Side-chain replacements in a minibinder against a MerR family regulator

The binder covers a helical surface on its target, a MerR family transcriptional regulator from an Anaerolineales bacterium. A long strip rich in leucine, isoleucine, valine and methionine runs along this surface, bordered by charged and polar side chains. The 91-residue minibinder lays two helices against it.

Target sequence: MSERVGLSIDTLRYYEQIGLLVDITRNESGHRCYDEDDLKWLDLLICLRTTGMSISDMQRFAELLRVGDESVRERIELLQKHRQHMLQMIAEIETKLAVVDGKISHYEAKEKRLWNER

Starting binder sequence: GDEEEEEEEYLKESITKAIKHAYRVLRKLEKILEAINKKGVDDDDDDDVDDDDDDDDDDKRKRIKQILKALIQKVRRIILAIRMIIQMLFP

A model of the two together, with the target as the first chain:
């Protein structure tokens, strides 16, 4: 199960403990069974986490979803906040790209000088 | 209501703009890596060169390639995550 979603068993247990995973079915042996809806939910949680959502905000998002239609505005506001985190992550990569680009420009200028000195 | 539907459409458009920006960053990274690969790989003969000239420039080029590959992988992961979020939350 953990390999299928890319989360450790400890992380899955933690998500249950803090309310991100609820109503997980148990088999006859008492072991956890994750159905297809659980896997889709986990994929969303992974995507939110990967794009910078805090655990606290993920908990709030999950709680708001359980409220249903009354929470649509609050869910929109939380996702607007999360959009800023997405943009920040992209901007950080752009900064690293600019550093790499600068290093390449120095290398190219050095090659041109050495060629011209021949 | 109508206000909430409008706000959801704006949010979806805003997230879509973020993913378009991420694709532009990805294209830049791939273009740079491709350019480095052509210079470095085209110089890479199949010769049995016995003497490994401790060329600091080769190590720096190799390091830059590793950084670019890591950034590309990270951007691709972010793009896939954003696409999944859009698909699941704005079907």
């Amino acid at each position: 199960m953990s390999e299928r979603v890319g989360l450790s068993i400890d992380t899955l247990r933690y998500y249950e403990q803090i309310g991100l995973l609820v109503d997980i079915t148990r088999n006859e042996s008492g072991h956890r069974c994750y159905d297809e809806d659980d896997l889709k939910w986990l994929d969303l949680l992974i995507c939110l986490r990967t794009t910078g959502m805090s655990i606290s905000d993920m908990q709030r998002f999950a709680e708001l979803l359980r409220v249903g239609d009354e929470s649509v505005r609050e869910r929109i506001e939380l996702l607007q906040k999360h959009r800023q985190h997405m943009l920040q992550m992209i901007a950080e990569i752009e900064t690293k790209l600019a550093v790499v680009d600068g290093k390449i420009s120095h290398y190219e200028a050095k090659e041109k000088r050495l060629w011209n000195e021949r | 209501g109508d206000e909430e539907e409008e706000e959801e459409e704006y949010l979806k458009e805003s997230i879509t703009k973020a993913i378009k920006h991420a694709y532009r960053v990805l294209r830049k990274l791939e273009k740079i890596l491709e350019a480095i690969n052509k210079k470095g790989v085209d110089d890479d003969d199949d010769d049995d060169v016995d003497d490994d000239d401790d060329d600091d420039d080769d190590d720096k080029r190799k390091r830059i390639k590793q950084i670019l590959k890591a950034l590309i992988q990270k951007v691709r992961r972010i793009i896939l995550a954003i696409r999944m979020i859009i698909q699941m939350l704005f079907p």

None of these binders has been made or assayed, so structures and binding effects alike are computed predictions. Each mutant carries one replacement in the binder and is compared with the parent sequence, meaning the best design up to that point.

Q: If the binder carried L29A, would its predicted binding get stronger?

A: No, it is predicted to stay about the same. Leu29, in the binder's first helix, rests against target Leu97, and the smaller alanine still reaches that residue. The extra bulk of leucine seems to add little here. The parent sequence is unchanged.

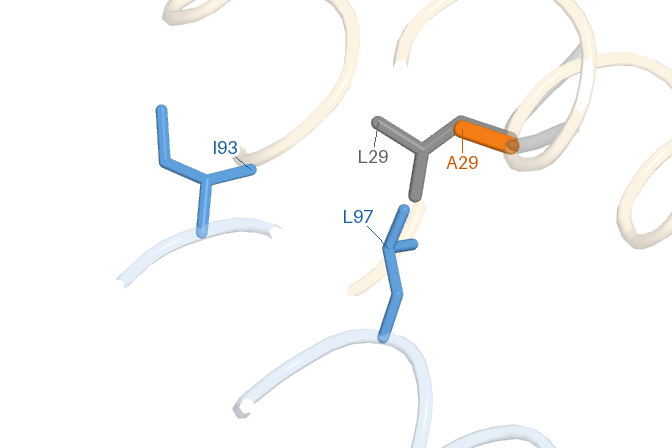
L29A beside target Ile93 and Leu97, with the old side chain in gray, the new one in orange and target residues in blue. In every panel, a dashed line is a polar contact in that particular model; the text counts only contacts that most of the models share.

Q: Would leaving K74M off a test panel mean missing a better predicted binder?

A: No, drop it; predicted binding declines sharply. Lys74, in the binder's second helix, lies against target Ile93, close to the like charge of target Lys96. Methionine removes that charge, keeps the Ile93 contact and adds target Met89, which looks favorable. Elsewhere, contacts shift both ways: binder Ile78 gains target Thr51 and Met86, while binder Leu11 loses target Leu79. These shifts do not clearly explain so large a loss.

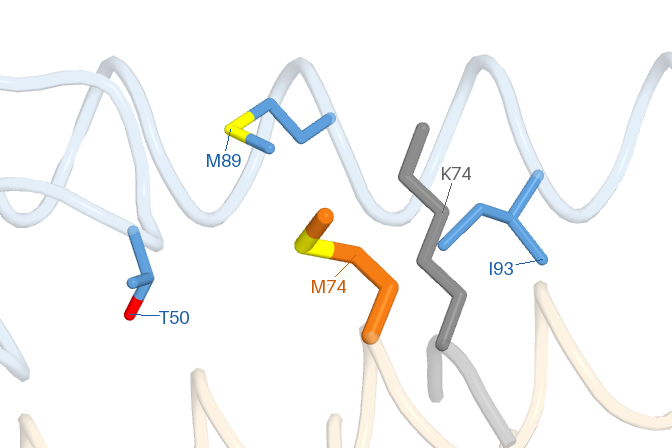
K74M with target Thr50, Met89 and Ile93.

Q: Could E4D cost the binder some of its modelled grip?

A: No, the modelled grip stays as before. Glu4, near the start of the binder's first helix, touches target Val72. The shorter aspartate keeps this contact and forms a salt bridge with target Arg73. An ion pair at the end of the interface may be too exposed to water to add much, and the replacement is not kept.

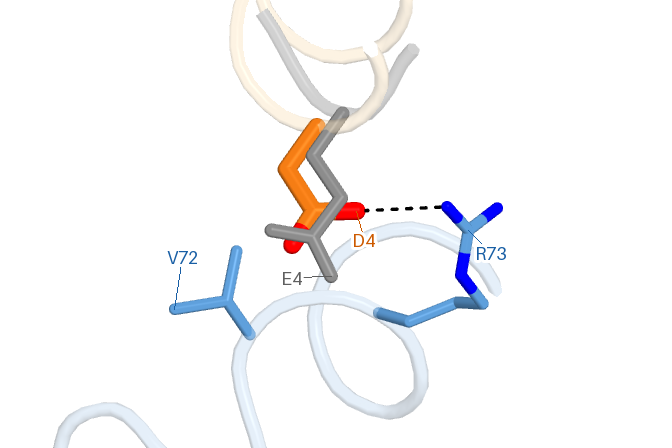
E4D with target Val72 and Arg73.

Q: Would K74A be expected to strengthen binding?

A: No, binding is expected to weaken greatly. Alanine only grazes target Ile93, and binder Ile15 loses touch with target Arg83. Both alanine and methionine remove the like charge near target Lys96, yet both fare badly, so lost bulk alone cannot be the reason. Lysine may contribute something the contacts do not reveal, and it stays.

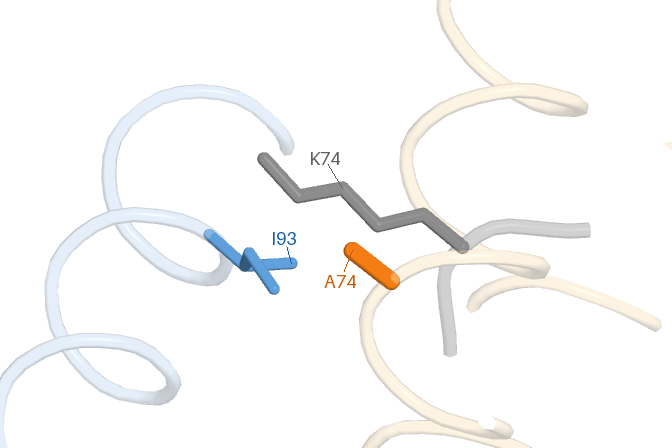
K74A with target Ile93.

Q: Suppose A35R is dropped from the panel. Is a better predicted binder missed?

A: Yes, keep it; it is predicted to bind better. Ala35, in the binder's first helix, has no lasting contact with the target. Arginine is long enough to form salt bridges with target Asp101 and Glu108. Binder Lys39 gives up its own bridge to Glu108, while binder Lys60 and Ile64 meet target Tyr107. Placing a positive charge between these acidic side chains probably accounts for the gain. A35R enters the parent sequence.

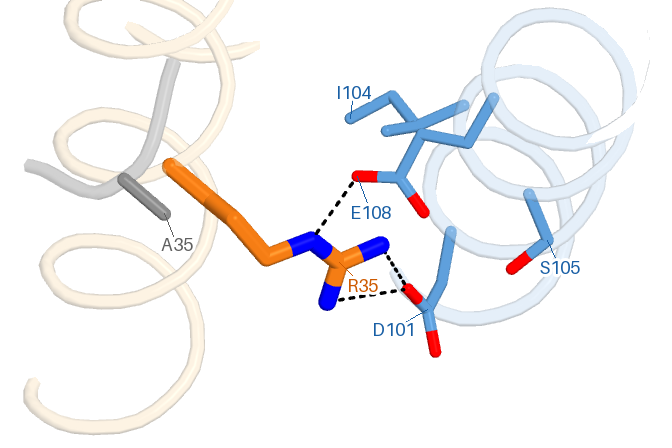
A35R with target Asp101, Ile104, Ser105 and Glu108.

Q: Might I15E loosen the binder's predicted hold?

A: Yes, the predicted hold loosens. Ile15, in the binder's first helix, leans on target Arg83. Glutamate keeps that contact and adds a salt bridge to it, but nearby binder Leu11 loses target Ile76, Leu79 and Gln80. The ion pair, along with some new packing by the second helix, apparently fails to make up for that loss. The binder keeps Ile15.

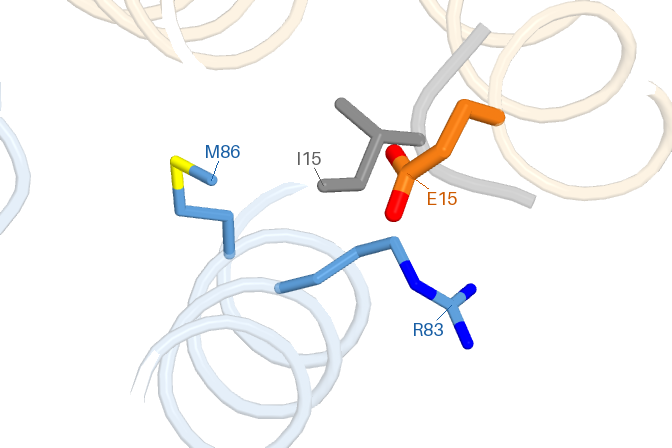
I15E with target Arg83 and Met86.

Q: If the binder carried R35F, would its computed binding get stronger?

A: No, it is computed to weaken instead. Phenylalanine lies against target Ile104 and Glu108 but cannot make arginine's salt bridges to target Asp101 and Glu108. Binder Lys60 and Ile64 also part from target Tyr107. Since arginine outperforms both a small and a large nonpolar residue, charge seems to matter more than size here, and Arg35 stays.

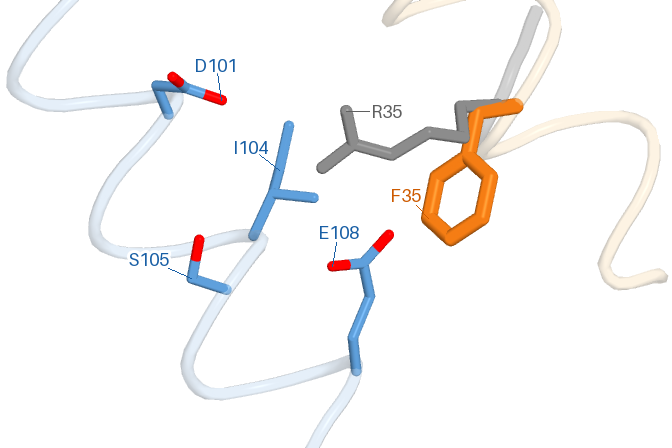
R35F with target Asp101, Ile104, Ser105 and Glu108.

Q: Would skipping K39H mean overlooking a better predicted binder?

A: No, it is predicted to bind about the same. Lys39, at the end of the binder's first helix, forms a salt bridge with target Glu111. Histidine makes a hydrogen bond to that residue and touches target Glu108. One polar contact appears to stand in for another, and the parent sequence keeps lysine.

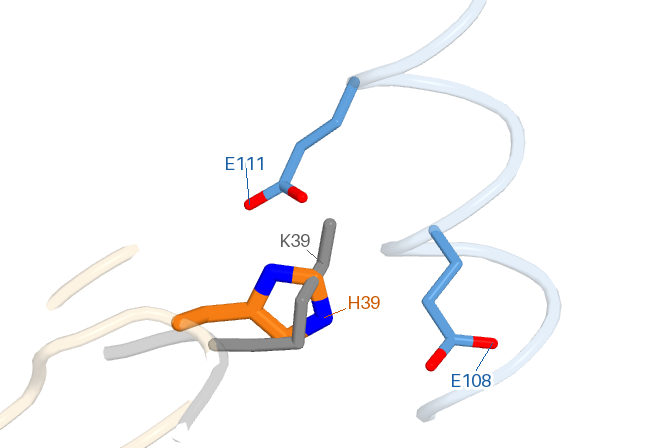
K39H with target Glu108 and Glu111.

Q: Could L11F cost the binder some of its modelled grip?

A: No, the modelled grip tightens. Leu11, in the binder's first helix, sits among target Ile76, Leu79 and Gln80. Phenylalanine keeps these neighbors and extends to target Arg83. Nearby, binder Glu7 meets target Arg73 and binder Glu8 meets target Val72, although binder His21 and Ala22 lose target Ile90. The broad ring probably fills this partly hydrophobic patch more fully. L11F joins A35R in the parent sequence.

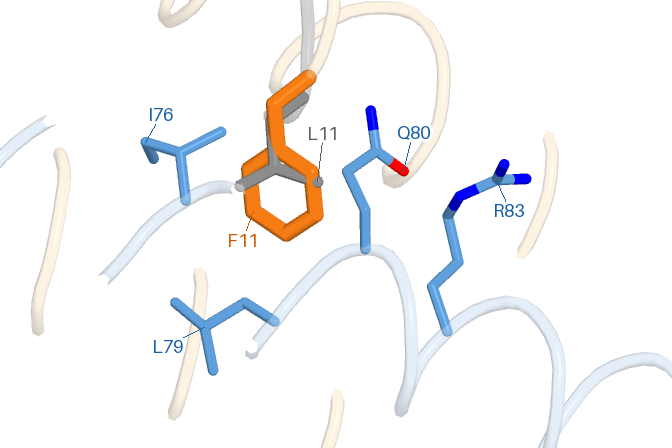
L11F with target Ile76, Leu79, Gln80 and Arg83.

Q: With M88F, would predicted binding get stronger?

A: No, predicted binding stays much the same. Met88, near the end of the binder's second helix, contacts target Leu44 and Phe61. Phenylalanine also reaches target Trp41 and Leu65. This nonpolar patch seems to accept either side chain, so touching more residues need not bring a benefit. Methionine is retained.

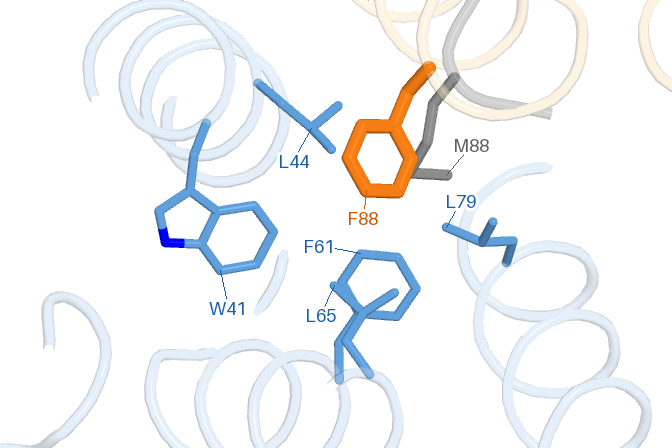
M88F with target Trp41, Leu44, Phe61, Leu65 and Leu79.

Q: If L68K were left off the panel, would a better predicted binder be lost?

A: No, drop it; predicted binding is far worse. Leu68, in the binder's second helix, rests on target Val100. With lysine there, the binder cannot be placed reliably on the target, so the new contacts are unknown. A plausible cause is the cost of pulling a charged group out of water and onto the hydrophobic strip.

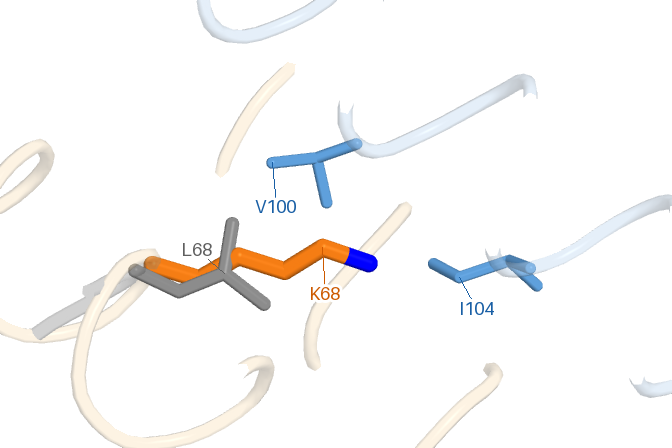
L68K with target Val100 and Ile104.

Q: Might D42R weaken the binder's computed hold?

A: No, the computed hold is about as before. Asp42 sits in a binder loop, where neither aspartate nor arginine makes a persistent contact with the target. That presumably explains why even a reversal of charge matters so little. The replacement is not carried forward.

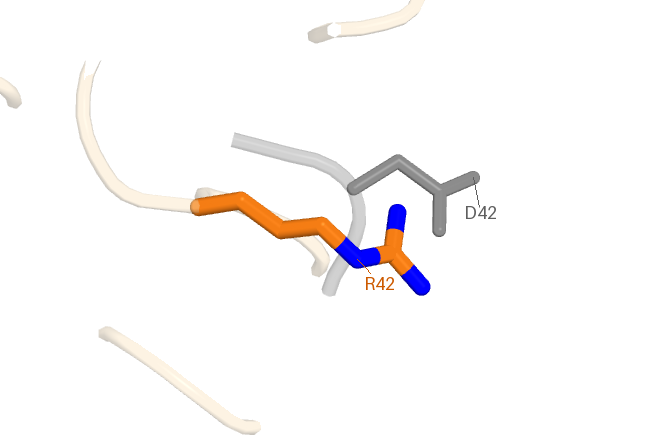
D42R, with the old binder laid onto the new pose and no target residue near enough to draw.

Q: Would a binder carrying M84R be expected to bind more strongly?

A: No, it is expected to bind much more weakly. Met84, in the binder's second helix, fits against target Asp43, Leu44 and Cys47. Arginine keeps Cys47 and forms a salt bridge with Asp43, but loses Leu44. Contacts also shift at the first helix, where binder Phe11 loses target Ile76. The site seems to favor nonpolar packing over an ion pair, and methionine stays.

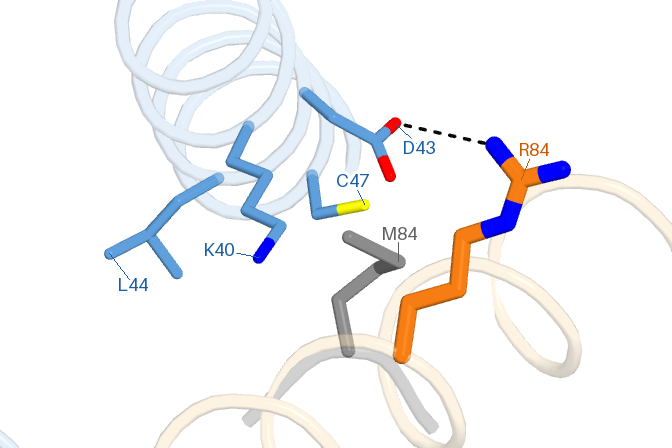
M84R with target Lys40, Asp43, Leu44 and Cys47.

Q: Would passing over K60H mean missing a better predicted binder?

A: No, its predicted binding is about the same. In the current parent sequence, Lys60 of the binder's second helix has no stable partner on the target. Histidine settles against target Tyr107, but this contact at the edge of the interface seems to be worth little. Lysine remains.

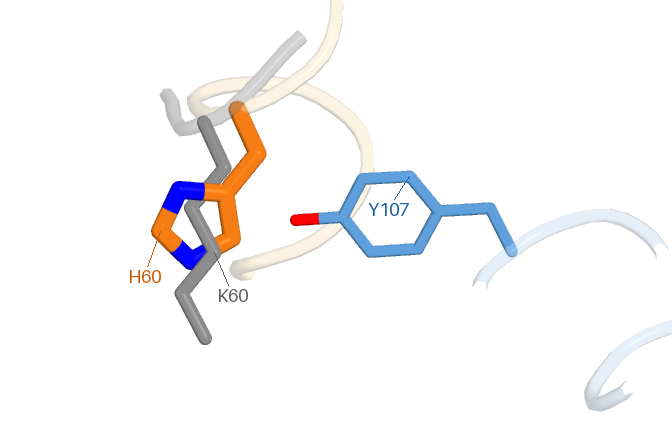
K60H with target Tyr107.

Q: Could S14T take away some of the predicted grip?

A: No, the predicted grip holds about level. Ser14, in the binder's first helix, touches target Arg83. Threonine does too, and its hydroxyl group makes a hydrogen bond to target Gln80. That bond may simply replace one to water, leaving little net gain. The parent sequence keeps serine.

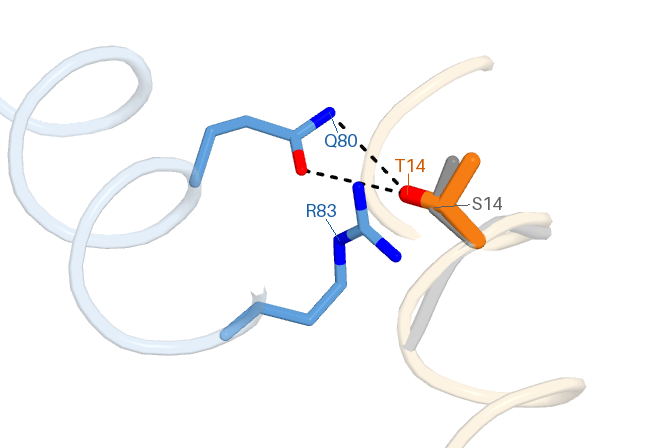
S14T with target Gln80 and Arg83.

Q: If the binder carried I32A, would its modelled binding get stronger?

A: No, modelled binding would stay about the same. Ile32, in the binder's first helix, lies against target Leu97 and Asp101, whereas alanine only brushes target Leu97 and Ile104. Meanwhile, binder Leu29 gains target Ile93, and binder Arg35 gains target Ile104 and a hydrogen bond to target Ser105. These neighbors may make up for the lost packing. Isoleucine stays in place.

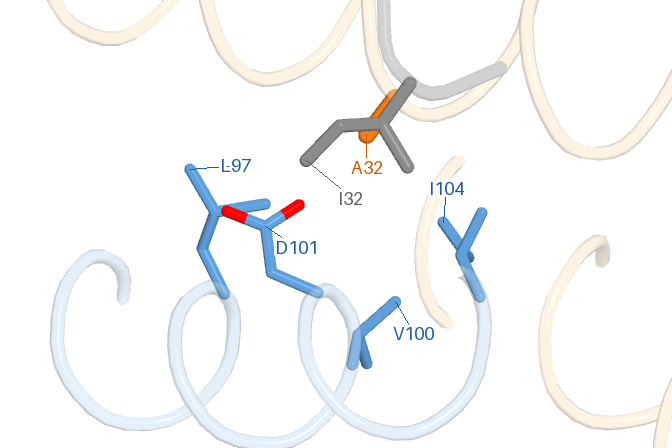
I32A with target Leu97, Val100, Asp101 and Ile104.

Q: Does a panel without V25M miss a better predicted binder?

A: No, this mutant is predicted to bind about equally well. Val25, in the binder's first helix, contacts target Ile90 and Glu94, and the longer methionine adds target Ile93 and Leu97. Binder His21, however, loses its hydrogen bond to target Glu94. The gains and the loss may cancel, and the replacement is not adopted.

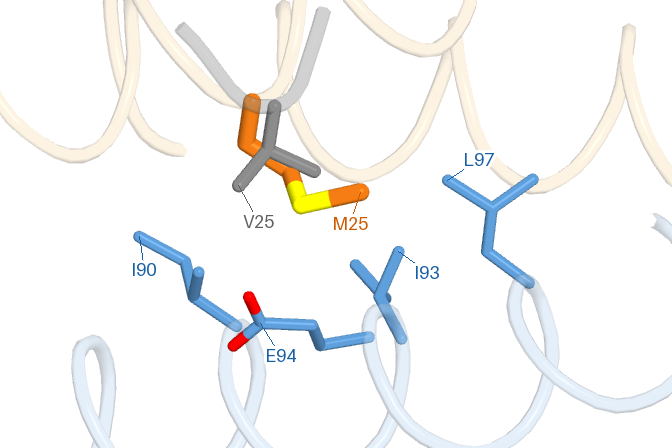
V25M with target Ile90, Ile93, Glu94 and Leu97.

The best design overall carries L11F and A35R. It is predicted to bind far better than the starting binder, and its interface is modelled with confidence.

Final binder sequence: GDEEEEEEEYFKESITKAIKHAYRVLRKLEKILERINKKGVDDDDDDDVDDDDDDDDDDKRKRIKQILKALIQKVRRIILAIRMIIQMLFP

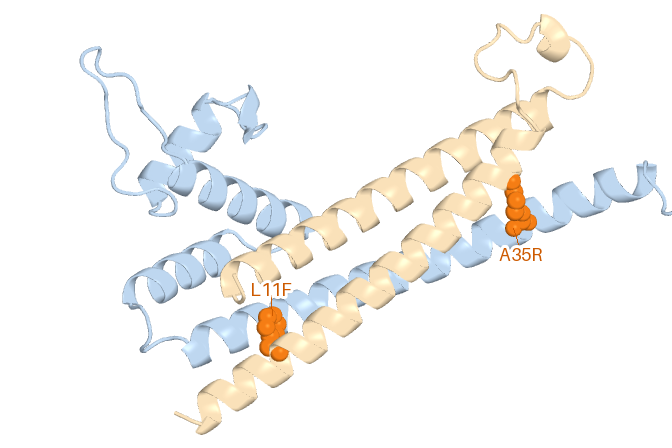
The whole final complex, with the target in pale blue, the binder in pale orange and the side chains changed by L11F and A35R as orange spheres.

Against this target, the predictions favor nonpolar side chains along the hydrophobic strip and positive charge at its acidic end. Binder position 11 does better with an aromatic ring against target Ile76, Leu79, Gln80 and Arg83, and binder position 35 with an arginine spanning target Asp101 and Glu108. On the binder's second helix, they favor keeping Leu68 on target Val100, Met84 on target Leu44 and Cys47, and Lys74 despite the like charge nearby. Binder positions 4, 14, 25, 29, 32, 39, 42, 60 and 88 each tolerate the one replacement tried, without a clear gain. The predictions argue against trading Arg35 or Lys74 of the binder for a nonpolar residue, and against putting charge at binder packing positions 15, 68 and 84, even where a salt bridge can form.